Side-chain substitutions in a minibinder against an Fe/B12 periplasmic-binding protein

The target was an Fe/B12 periplasmic-binding domain-containing protein from Nitrosomonadales, possibly represented here by a single domain.

Target sequence: MRAYFQIAAAPLLTVNDAHIVSDVLRLCGAQNVFAAVPLLTPAISNEALVKENPQLMLAVAATHEQEEETKKIWRGLPLIAARQGRMAFIHPDLISRSTPRILLGAKRICEQIESARH

Starting minibinder, 92 residues: MKRRNRRRKFVVESPDGAFRMVLEVTDDGFRFYVEKPDPTETAEAIRPIIRELIEYLRERYGDDFLEYFRLFFRLFVRYVFRDYEFKEEEEE

Co-folded model of the target and the binder:
């Protein structure tokens, strides 16, 4: 499963293979489409995202409003995952801090990847 | 008997020896405790998270759940306790 993880918009910030999120994606049987970028949290263009055209899109969001805003932006791009509704969200409390909750964040990411395979 | 009660033991200890926690996971359950310091609140905060992860891994991976748990727990230790000593023991 080719996946994209977004940590911020404007500019689009993602993660490379050294980031814990990329390790989690790998454990869950997914491949980070930006794993090879040499920066930990690189800025990418809409064009780079569209070129990769991941099967699943994930982002951090603390509120439903943030989820809906992110979905609207993604649906404005020619992305297969947005057309198929393969967009999922993780609360930042589960993934952005070095706490035991990161295990629950990892579980949640795996659940989203498994759901997308169906 | 097709399988034994497999056991994995994980020990995480701070460099100064002031913090040590132990997790033992078997096919039937797990035991988690903080030996140093021994604050019940720390163990109580972490234990439900471990339970939820183990239940998920059993459902998803069946007999392979212990190996996947080991991978998740190593990742957790690497990012949360990265300066701590980490030891694994395996018994089958």
């Amino acid at each position: 499963m080719r996946a994209y993880f977004q940590i911020a918009a404007a500019p689009l910030l993602t993660v490379n293979d050294a980031h814990i999120v990329s390790d989690v994606l790998r454990l869950c049987g997914a491949q980070n489409v930006f794993a090879a970028v040499p920066l930990l949290t690189p800025a990418i263009s809409n064009e780079a995202l569209v070129k990769e055209n991941p099967q699943l899109m994930l982002a951090v969001a603390a509120t439903h409003e943030q989820e809906e805003e992110t979905k609207k932006i993604w649906r404005g791009l020619p992305l297969i995952a947005a057309r198929q509704g393969r967009m999922a969200f993780i609360h930042p409390d589960l993934i952005s801090r070095s706490t035991p909750r990161i295990l629950l964040g990892a579980k949640r990411i795996c659940e989203q990847i498994e759901s997308a395979r169906h | 008997m097709k399988r034994r009660n497999r056991r994995r033991k994980f020990v995480v200890e701070s460099p100064d020896g002031a913090f040590r926690m132990v997790l033992e996971v078997t096919d039937d359950g797990f035991r988690f405790y903080v030996e140093k310091p021994d604050p019940t609140e720390t163990a109580e905060a972490i234990r439900p998270i471990i339970r939820e992860l183990i239940e998920y891994l059993r459902e998803r991976y069946g007999d392979d759940f212990l190996e996947y748990f080991r991978l998740f727990f190593r990742l957790f230790v690497r990012y949360v306790f990265r300066d701590y000593e980490f030891k694994e023991e395996e018994e089958e």

The site was largely helical and drew on two stretches of the target, around Ile20 to Leu27 and Pro100 to Glu114. Nonpolar residues such as Val24 and Leu103 lay alongside charged ones such as Asp23 and Lys107. The binder faced the site with two helices, the first bearing Ile49, Glu52 and Tyr56, and the second Phe72, Leu75 and Tyr79.

All structures and effects on binding described here came from computational prediction, not from experiment. Each trial altered the reference, meaning the best design up to that point, and was compared with it.

1. The substitution Y79A worsened predicted binding. Tyr79, on the binder's second helix, had rested against target Ile20 and formed a hydrogen bond with Asp23. Alanine retained neither interaction and merely brushed target Arg97. A methyl group evidently could not replace a ring that supplied both a nonpolar surface and a hydroxyl. The starting design remained the reference.

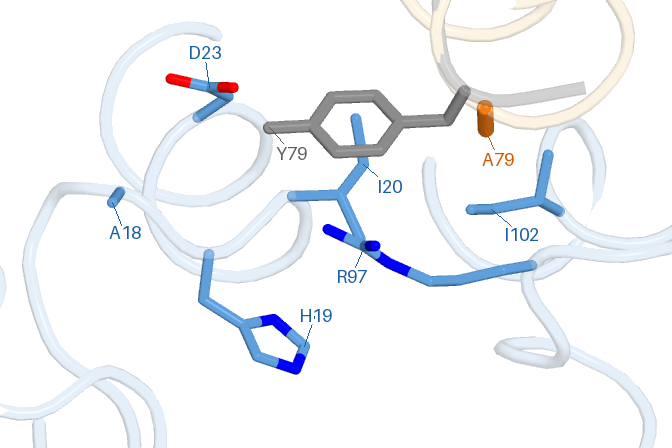
Y79A near target Ile20, Asp23 and Arg97, with the old side chain in gray, the new one in orange and target residues in blue. Each close-up shows one of several predicted models, with close polar atoms joined by dashes; the description keeps to bonds found in a majority of the models.

2. The variant with E52Q and F72W was predicted to bind far worse and was discarded. Binder Glu52 had touched target Leu104 and formed a salt bridge with Lys107, while Phe72 had lain against Leu27, Ala106 and Cys110. The variant could not be placed reliably on the target. Glutamine's lack of charge, tryptophan's extra bulk, or both may have been responsible.

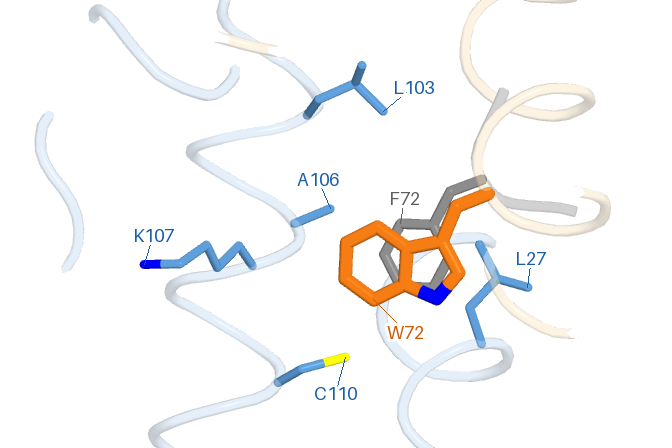
F72W with target Leu27, Leu103, Ala106, Lys107 and Cys110.

3. The binder bearing Y68M was predicted to hold the target better than the reference. Tyr68, in the second helix, had made no consistent contact, whereas methionine just reached target Leu27. A flexible, nonpolar side chain may have suited the edge of this hydrophobic patch, although so light a contact hardly explained the gain. This variant became the reference.

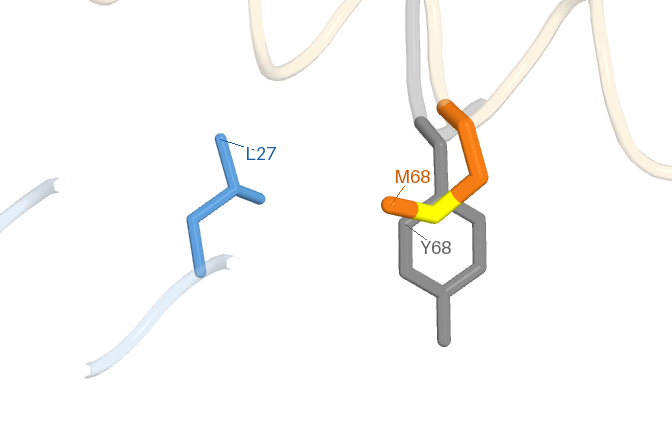
Y68M beside target Leu27.

4. Together, A45E, L75I and F76Y gave tighter predicted binding. Ala45, on the first helix, had made no lasting contact, but glutamate formed a salt bridge with target Arg101. Ile75 kept leucine's contacts with target Asp23, Val24 and Leu27 and added Ile20. Tyr76 lay against target Pro100 and Leu103, as phenylalanine had. The new charge pair and broader packing were both plausible contributors, but their effects could not be separated. All three substitutions were carried forward.

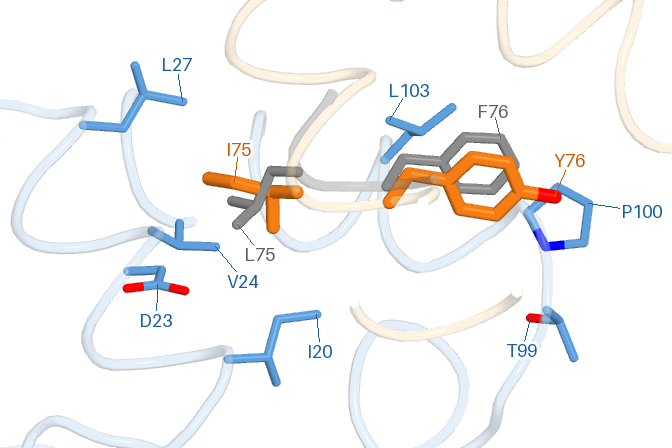
L75I and F76Y with target Ile20, Asp23, Val24, Leu27, Pro100 and Leu103.

5. Under I46F, E52K and Y79T, predicted binding was severely impaired. Phe46 still met target Pro100, as isoleucine had. Lys52 kept the contact with target Leu104, but charge reversal abolished the salt bridge to Lys107. Thr79 touched target Ile20, Arg97 and Ile102, yet lacked tyrosine's hydrogen bonds to Asp23 and the Ala18 backbone. The loss of polar pairings in both helices probably mattered, and the set was rejected.

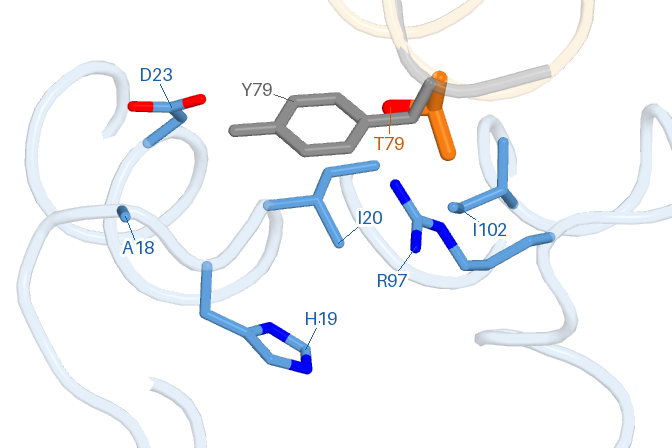
Y79T among target Ala18, Ile20, Asp23, Arg97 and Ile102.

6. Against the reference, R3K left predicted binding about the same. Neither arginine nor lysine made regular contact with the target from this loop near the binder's amino terminus. Exchanging one positive side chain for another away from the interface would be expected to do little. Arg3 was retained.

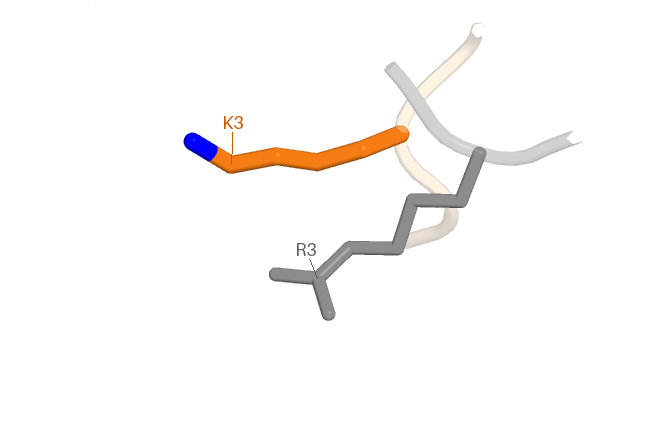
R3K, with the old binder laid onto the new pose and no target residue near enough to be drawn.

7. The pair I49S and R60K greatly worsened predicted binding. Binder Ile49 had nestled among target Pro100, Arg101, Leu103 and Leu104. Arg60 had formed a salt bridge with target Glu114, while lying close to the similarly charged Arg117. No dependable arrangement of the complex emerged for the variant. Lysine preserved the charge, so replacing a central hydrophobic residue with small, polar serine was the likelier cause, though it was not tested alone. Neither substitution was kept.

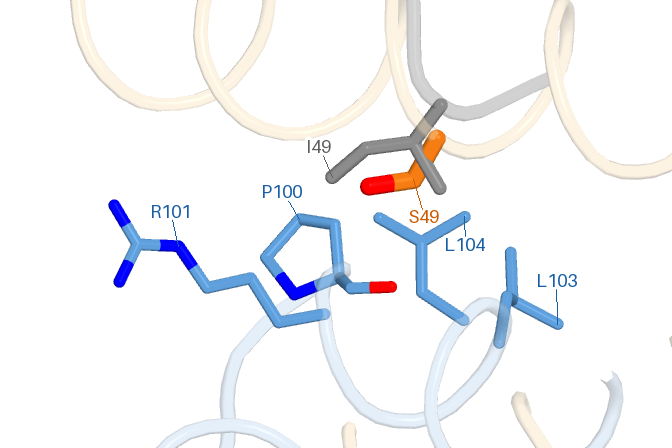
I49S with target Pro100, Arg101, Leu103 and Leu104, the variant being laid onto the earlier design's pose.

8. The F73K variant was predicted to bind far worse and was set aside. Phe73, in the binder's second helix, had only grazed target Leu103, yet with lysine there the binding position became uncertain. That small contact did not account for so large an effect. The ring may have supported the binder's own fold, or the new charge may have been poorly tolerated beside a nonpolar surface.

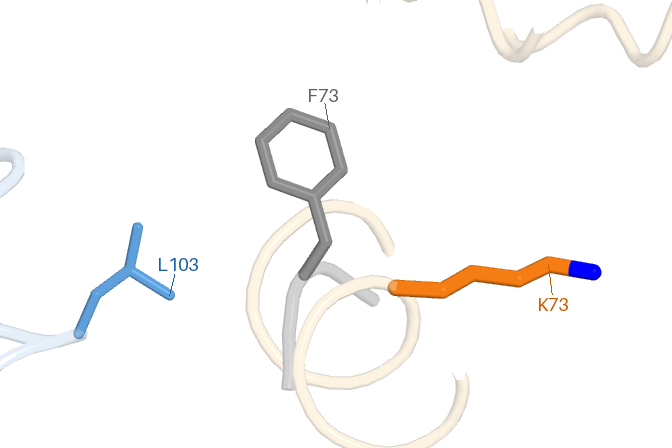
F73K near target Leu103, with the variant laid onto the earlier design's pose.

9. The binder bearing Y56F and Y76F was predicted to hold the target less well than the reference. Each substitution removed a hydroxyl. Phe56 kept tyrosine's contacts with target Lys107 and Glu111 and added Cys110, while Phe76 still lay against Pro100 and Leu103. The contacts therefore did not explain the decline, although a hydroxyl might suit the charged surroundings of position 56. Both tyrosines stayed.

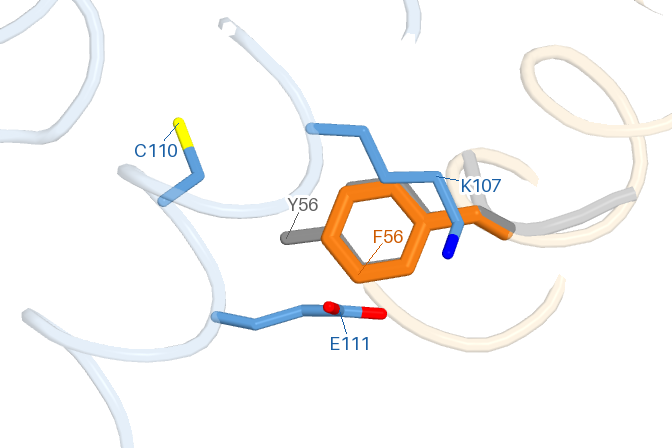
Y56F with target Lys107, Cys110 and Glu111.

10. With L53V and Y76L, predicted binding was on a par with the reference. Val53 maintained leucine's contact with target Leu103, and Leu76 added Ile102 to the existing contacts with Pro100 and Leu103. Elsewhere, binder Val80 gained contacts with target Thr99 and Ile102, while Tyr79 lost its hydrogen bond to the Ala18 backbone. Smaller hydrophobic residues thus seemed acceptable here, perhaps because gains offset losses. The reference was unchanged.

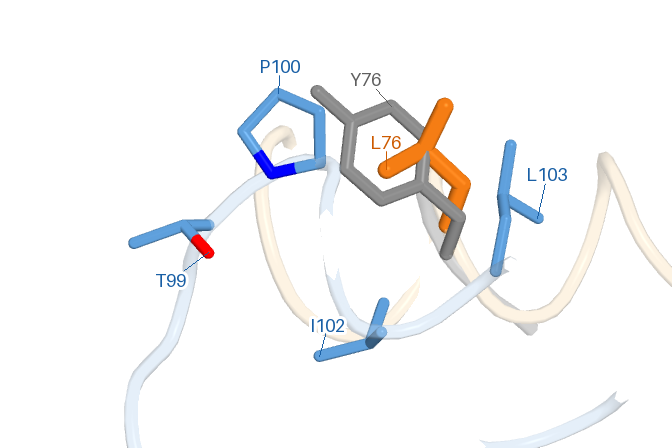
Y76L with target Thr99, Pro100, Ile102 and Leu103.

11. Predicted binding under E52T, M68T and Y76E was sharply impaired. Binder Glu52 had paired with target Lys107, Met68 had by now settled against Leu27, and Tyr76 had covered Pro100 and Leu103. The variant yielded no trustworthy model of the complex. It removed a charge partner, shortened a nonpolar side chain and introduced a carboxylate at a hydrophobic patch, any of which could have been costly. None was adopted.

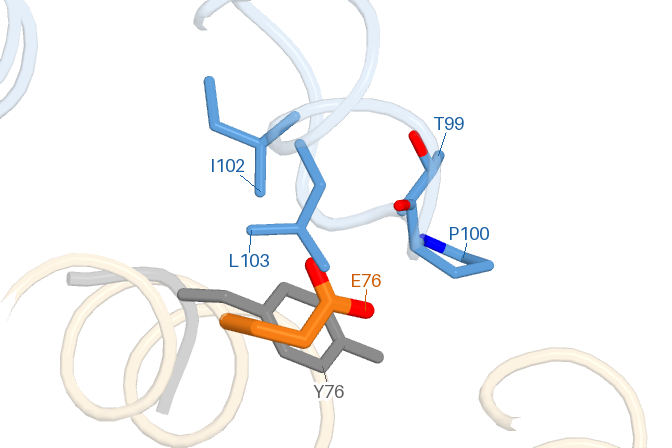
Y76E with target Thr99, Pro100, Ile102 and Leu103.

12. Relative to the reference, R78G and Y79F made a poorer predicted binder. Glycine, which also tends to destabilize helices, removed Arg78's salt bridge with target Asp23. Phe79 touched target Ile20 and Ser98 but could not form tyrosine's hydrogen bonds to Asp23 and Ala18. Binder Tyr76 gained a contact with target Ile102, while Met68 lost Leu27. Depriving Asp23 of both polar partners was a likely explanation, and the pair was dropped.

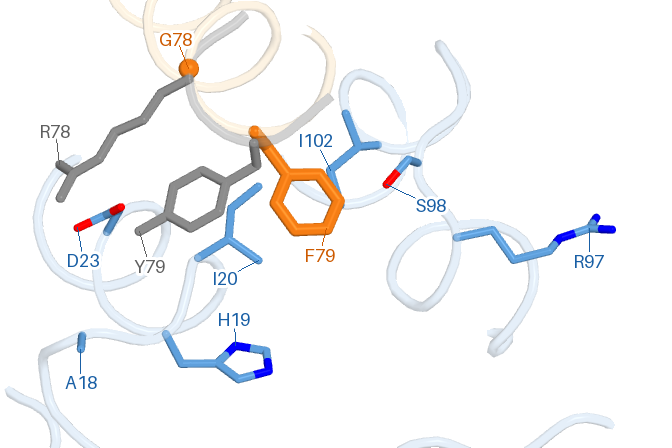
R78G and Y79F with target Ala18, Ile20, Asp23 and Ser98.

13. The substitutions T42K and R78K improved predicted binding. Thr42, in a binder loop, had touched target Pro100, whereas lysine made no persistent contact. Lys78 preserved arginine's salt bridge with target Asp23. Elsewhere, binder Arg60 no longer lay close to target Arg117. Relief of that like-charge repulsion may have helped, but the contacts at the substituted positions offered no clear explanation. Both lysines entered the new reference.

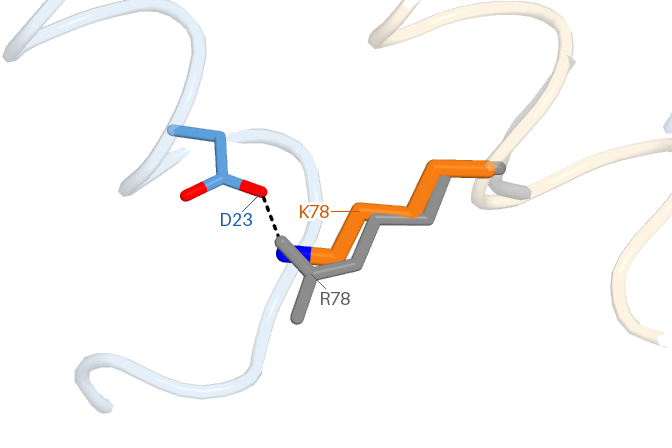
R78K beside target Asp23.

14. The variant with Y56W, F72L and I75Y was predicted to bind far worse. Trp56 added target Cys110 to tyrosine's contacts, but Leu72 only skimmed Leu27, Leu103 and Ala106, giving up phenylalanine's close fit. Tyr75 reached target Ile102 and lost Asp23. In the first helix, Glu45 and Ile49 parted from target Arg101, and Glu52 from Leu104. Redistributing bulk may have shifted how the helices sat, and the variant was rejected.

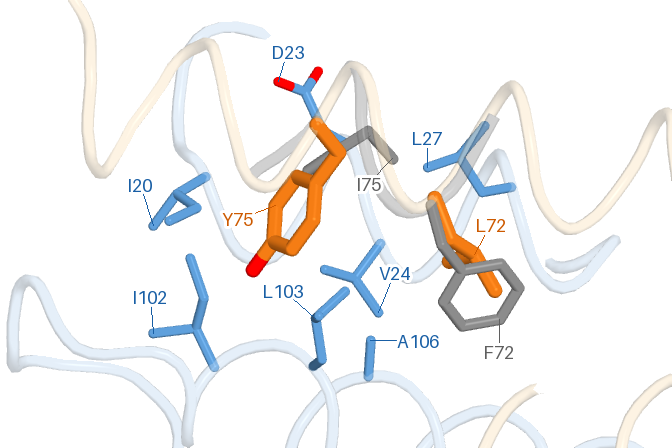
F72L and I75Y with target Ile20, Asp23, Val24, Leu27, Ile102 and Ala106.

15. The binder bearing T40E, Y56F and L66I was predicted to hold the target much less well than the reference. Loop position 40 and helical position 66 made no stable target contact before or after. Phe56 again added target Cys110. However, binder Glu45 lost its salt bridge with target Arg101, Val80 left Ser98, and Arg82 approached the like-charged Arg97. These indirect changes may have contributed, but could not be traced to one substitution. The reference stood.

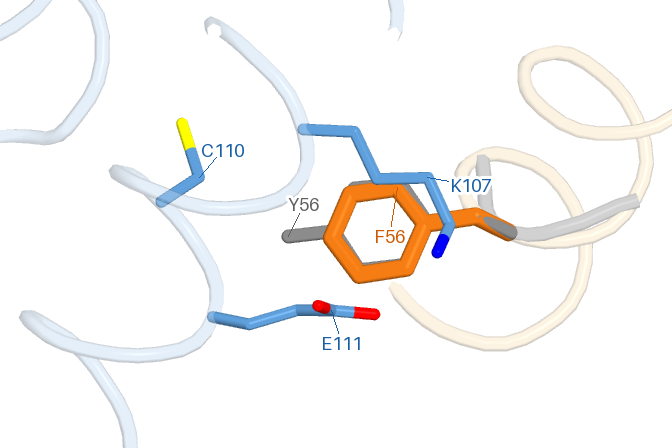
Y56F alongside target Lys107, Cys110 and Glu111.

16. With I46M, predicted binding was looser than in the reference. Methionine touched target Pro100, as isoleucine had, but the neighboring binder residue Glu45 lost its salt bridge with Arg101. The branched, less flexible isoleucine may have held this part of the first helix in a better position for that pairing. Ile46 was kept.

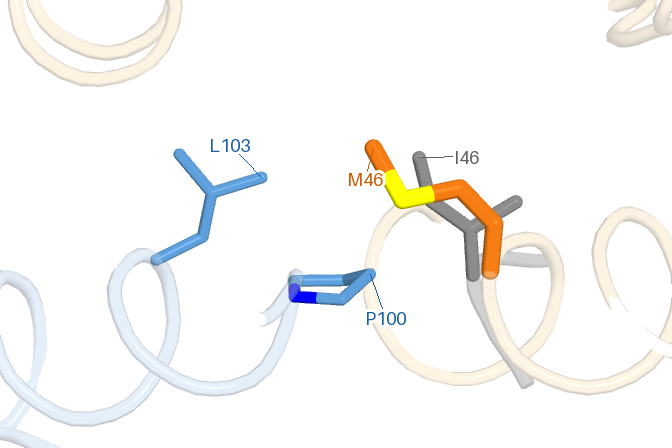
I46M with target Pro100 and Leu103.

17. Binding under I75A was predicted to be impaired. Binder Ile75 had spanned target Ile20, Asp23, Val24 and Leu27, of which alanine reached only Ile20. Binder Tyr79 also lost its hydrogen bonds to Ala18 and Asp23. New contacts elsewhere, with target Cys28, Ile102 and Cys110, did not compensate. Isoleucine was retained, and apparently served both to fill the hydrophobic patch and to position Tyr79.

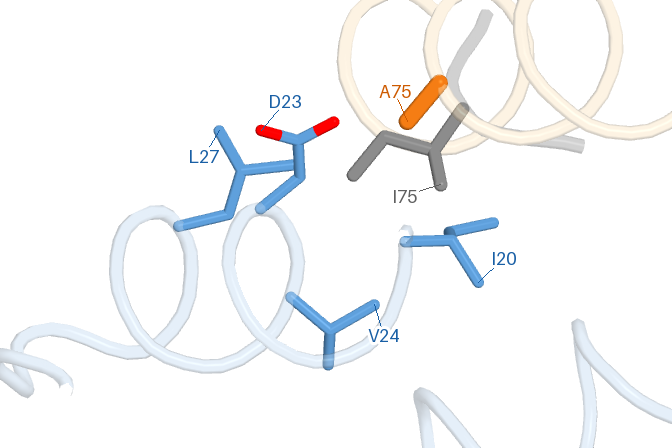
I75A with target Ile20, Asp23, Val24 and Leu27.

18. Against the reference, E45D, I49L and Y79N gave a poorer predicted binder. Asp45, shorter than glutamate, no longer paired with target Arg101. Leu49 kept target Pro100 and Leu104 but lost Arg101 and Leu103. Asn79 touched target Ile20 and Ile102 and formed a hydrogen bond with the Thr99 backbone, in place of tyrosine's bonds to Ala18 and Asp23. Despite added contacts from binder Glu44, Tyr76 and Lys78, the original lengths and shapes seemed to fit better, and the set was not kept.

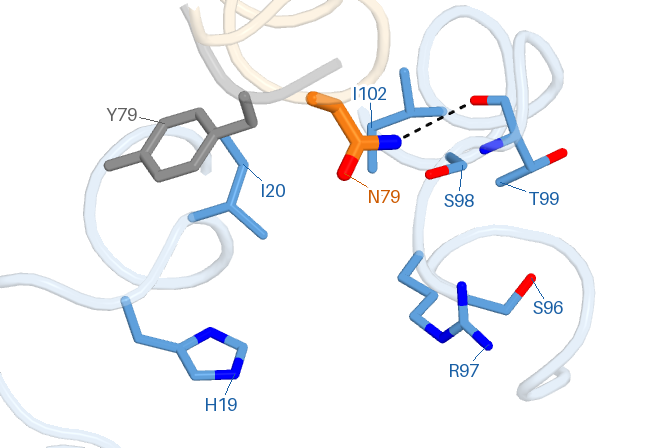
Y79N with target His19, Ile20, Thr99 and Ile102.

The best design overall was that of trial 13, carrying T42K, A45E, Y68M, L75I, F76Y and R78K. It was predicted to bind far better than the starting design, with a confidently modelled interface.

Final sequence: MKRRNRRRKFVVESPDGAFRMVLEVTDDGFRFYVEKPDPTEKAEEIRPIIRELIEYLRERYGDDFLEMFRLFFRIYVKYVFRDYEFKEEEEE

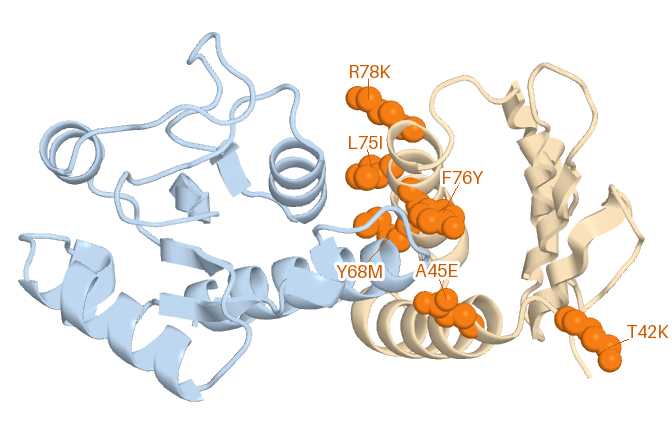
The final complex, with the target in pale blue, the binder in pale orange and side chains that differ from the start as orange spheres.

For this target, the predictions favored a hydrophobic center with matched polar groups around it. Binder Ile46, Ile49, Leu53 and Tyr76 covered the patch around target Pro100 and Leu103, while Met68, Leu71, Phe72 and Ile75 gathered around Leu27. Isoleucine was preferred to methionine at 46 and to alanine at 75, whereas valine at 53 and leucine at 76 were tolerated together.

At the margins, the favored design placed glutamates at 45 and 52 opposite target Arg101 and Lys107, and a positive residue at 78 opposite Asp23. Tyr56 lay along target Lys107 and Glu111, and Arg60 against Glu114. Tyr79 combined nonpolar contact with hydrogen bonds to Asp23 and the Ala18 backbone, and every variant lacking it fared worse.

The predictions argued against lysine at 73 and, less directly because other substitutions accompanied them, against polar or charged replacements for Ile49 and Tyr76, resizing Phe72, replacing Tyr56, and breaking the salt bridges to target Asp23, Arg101 and Lys107.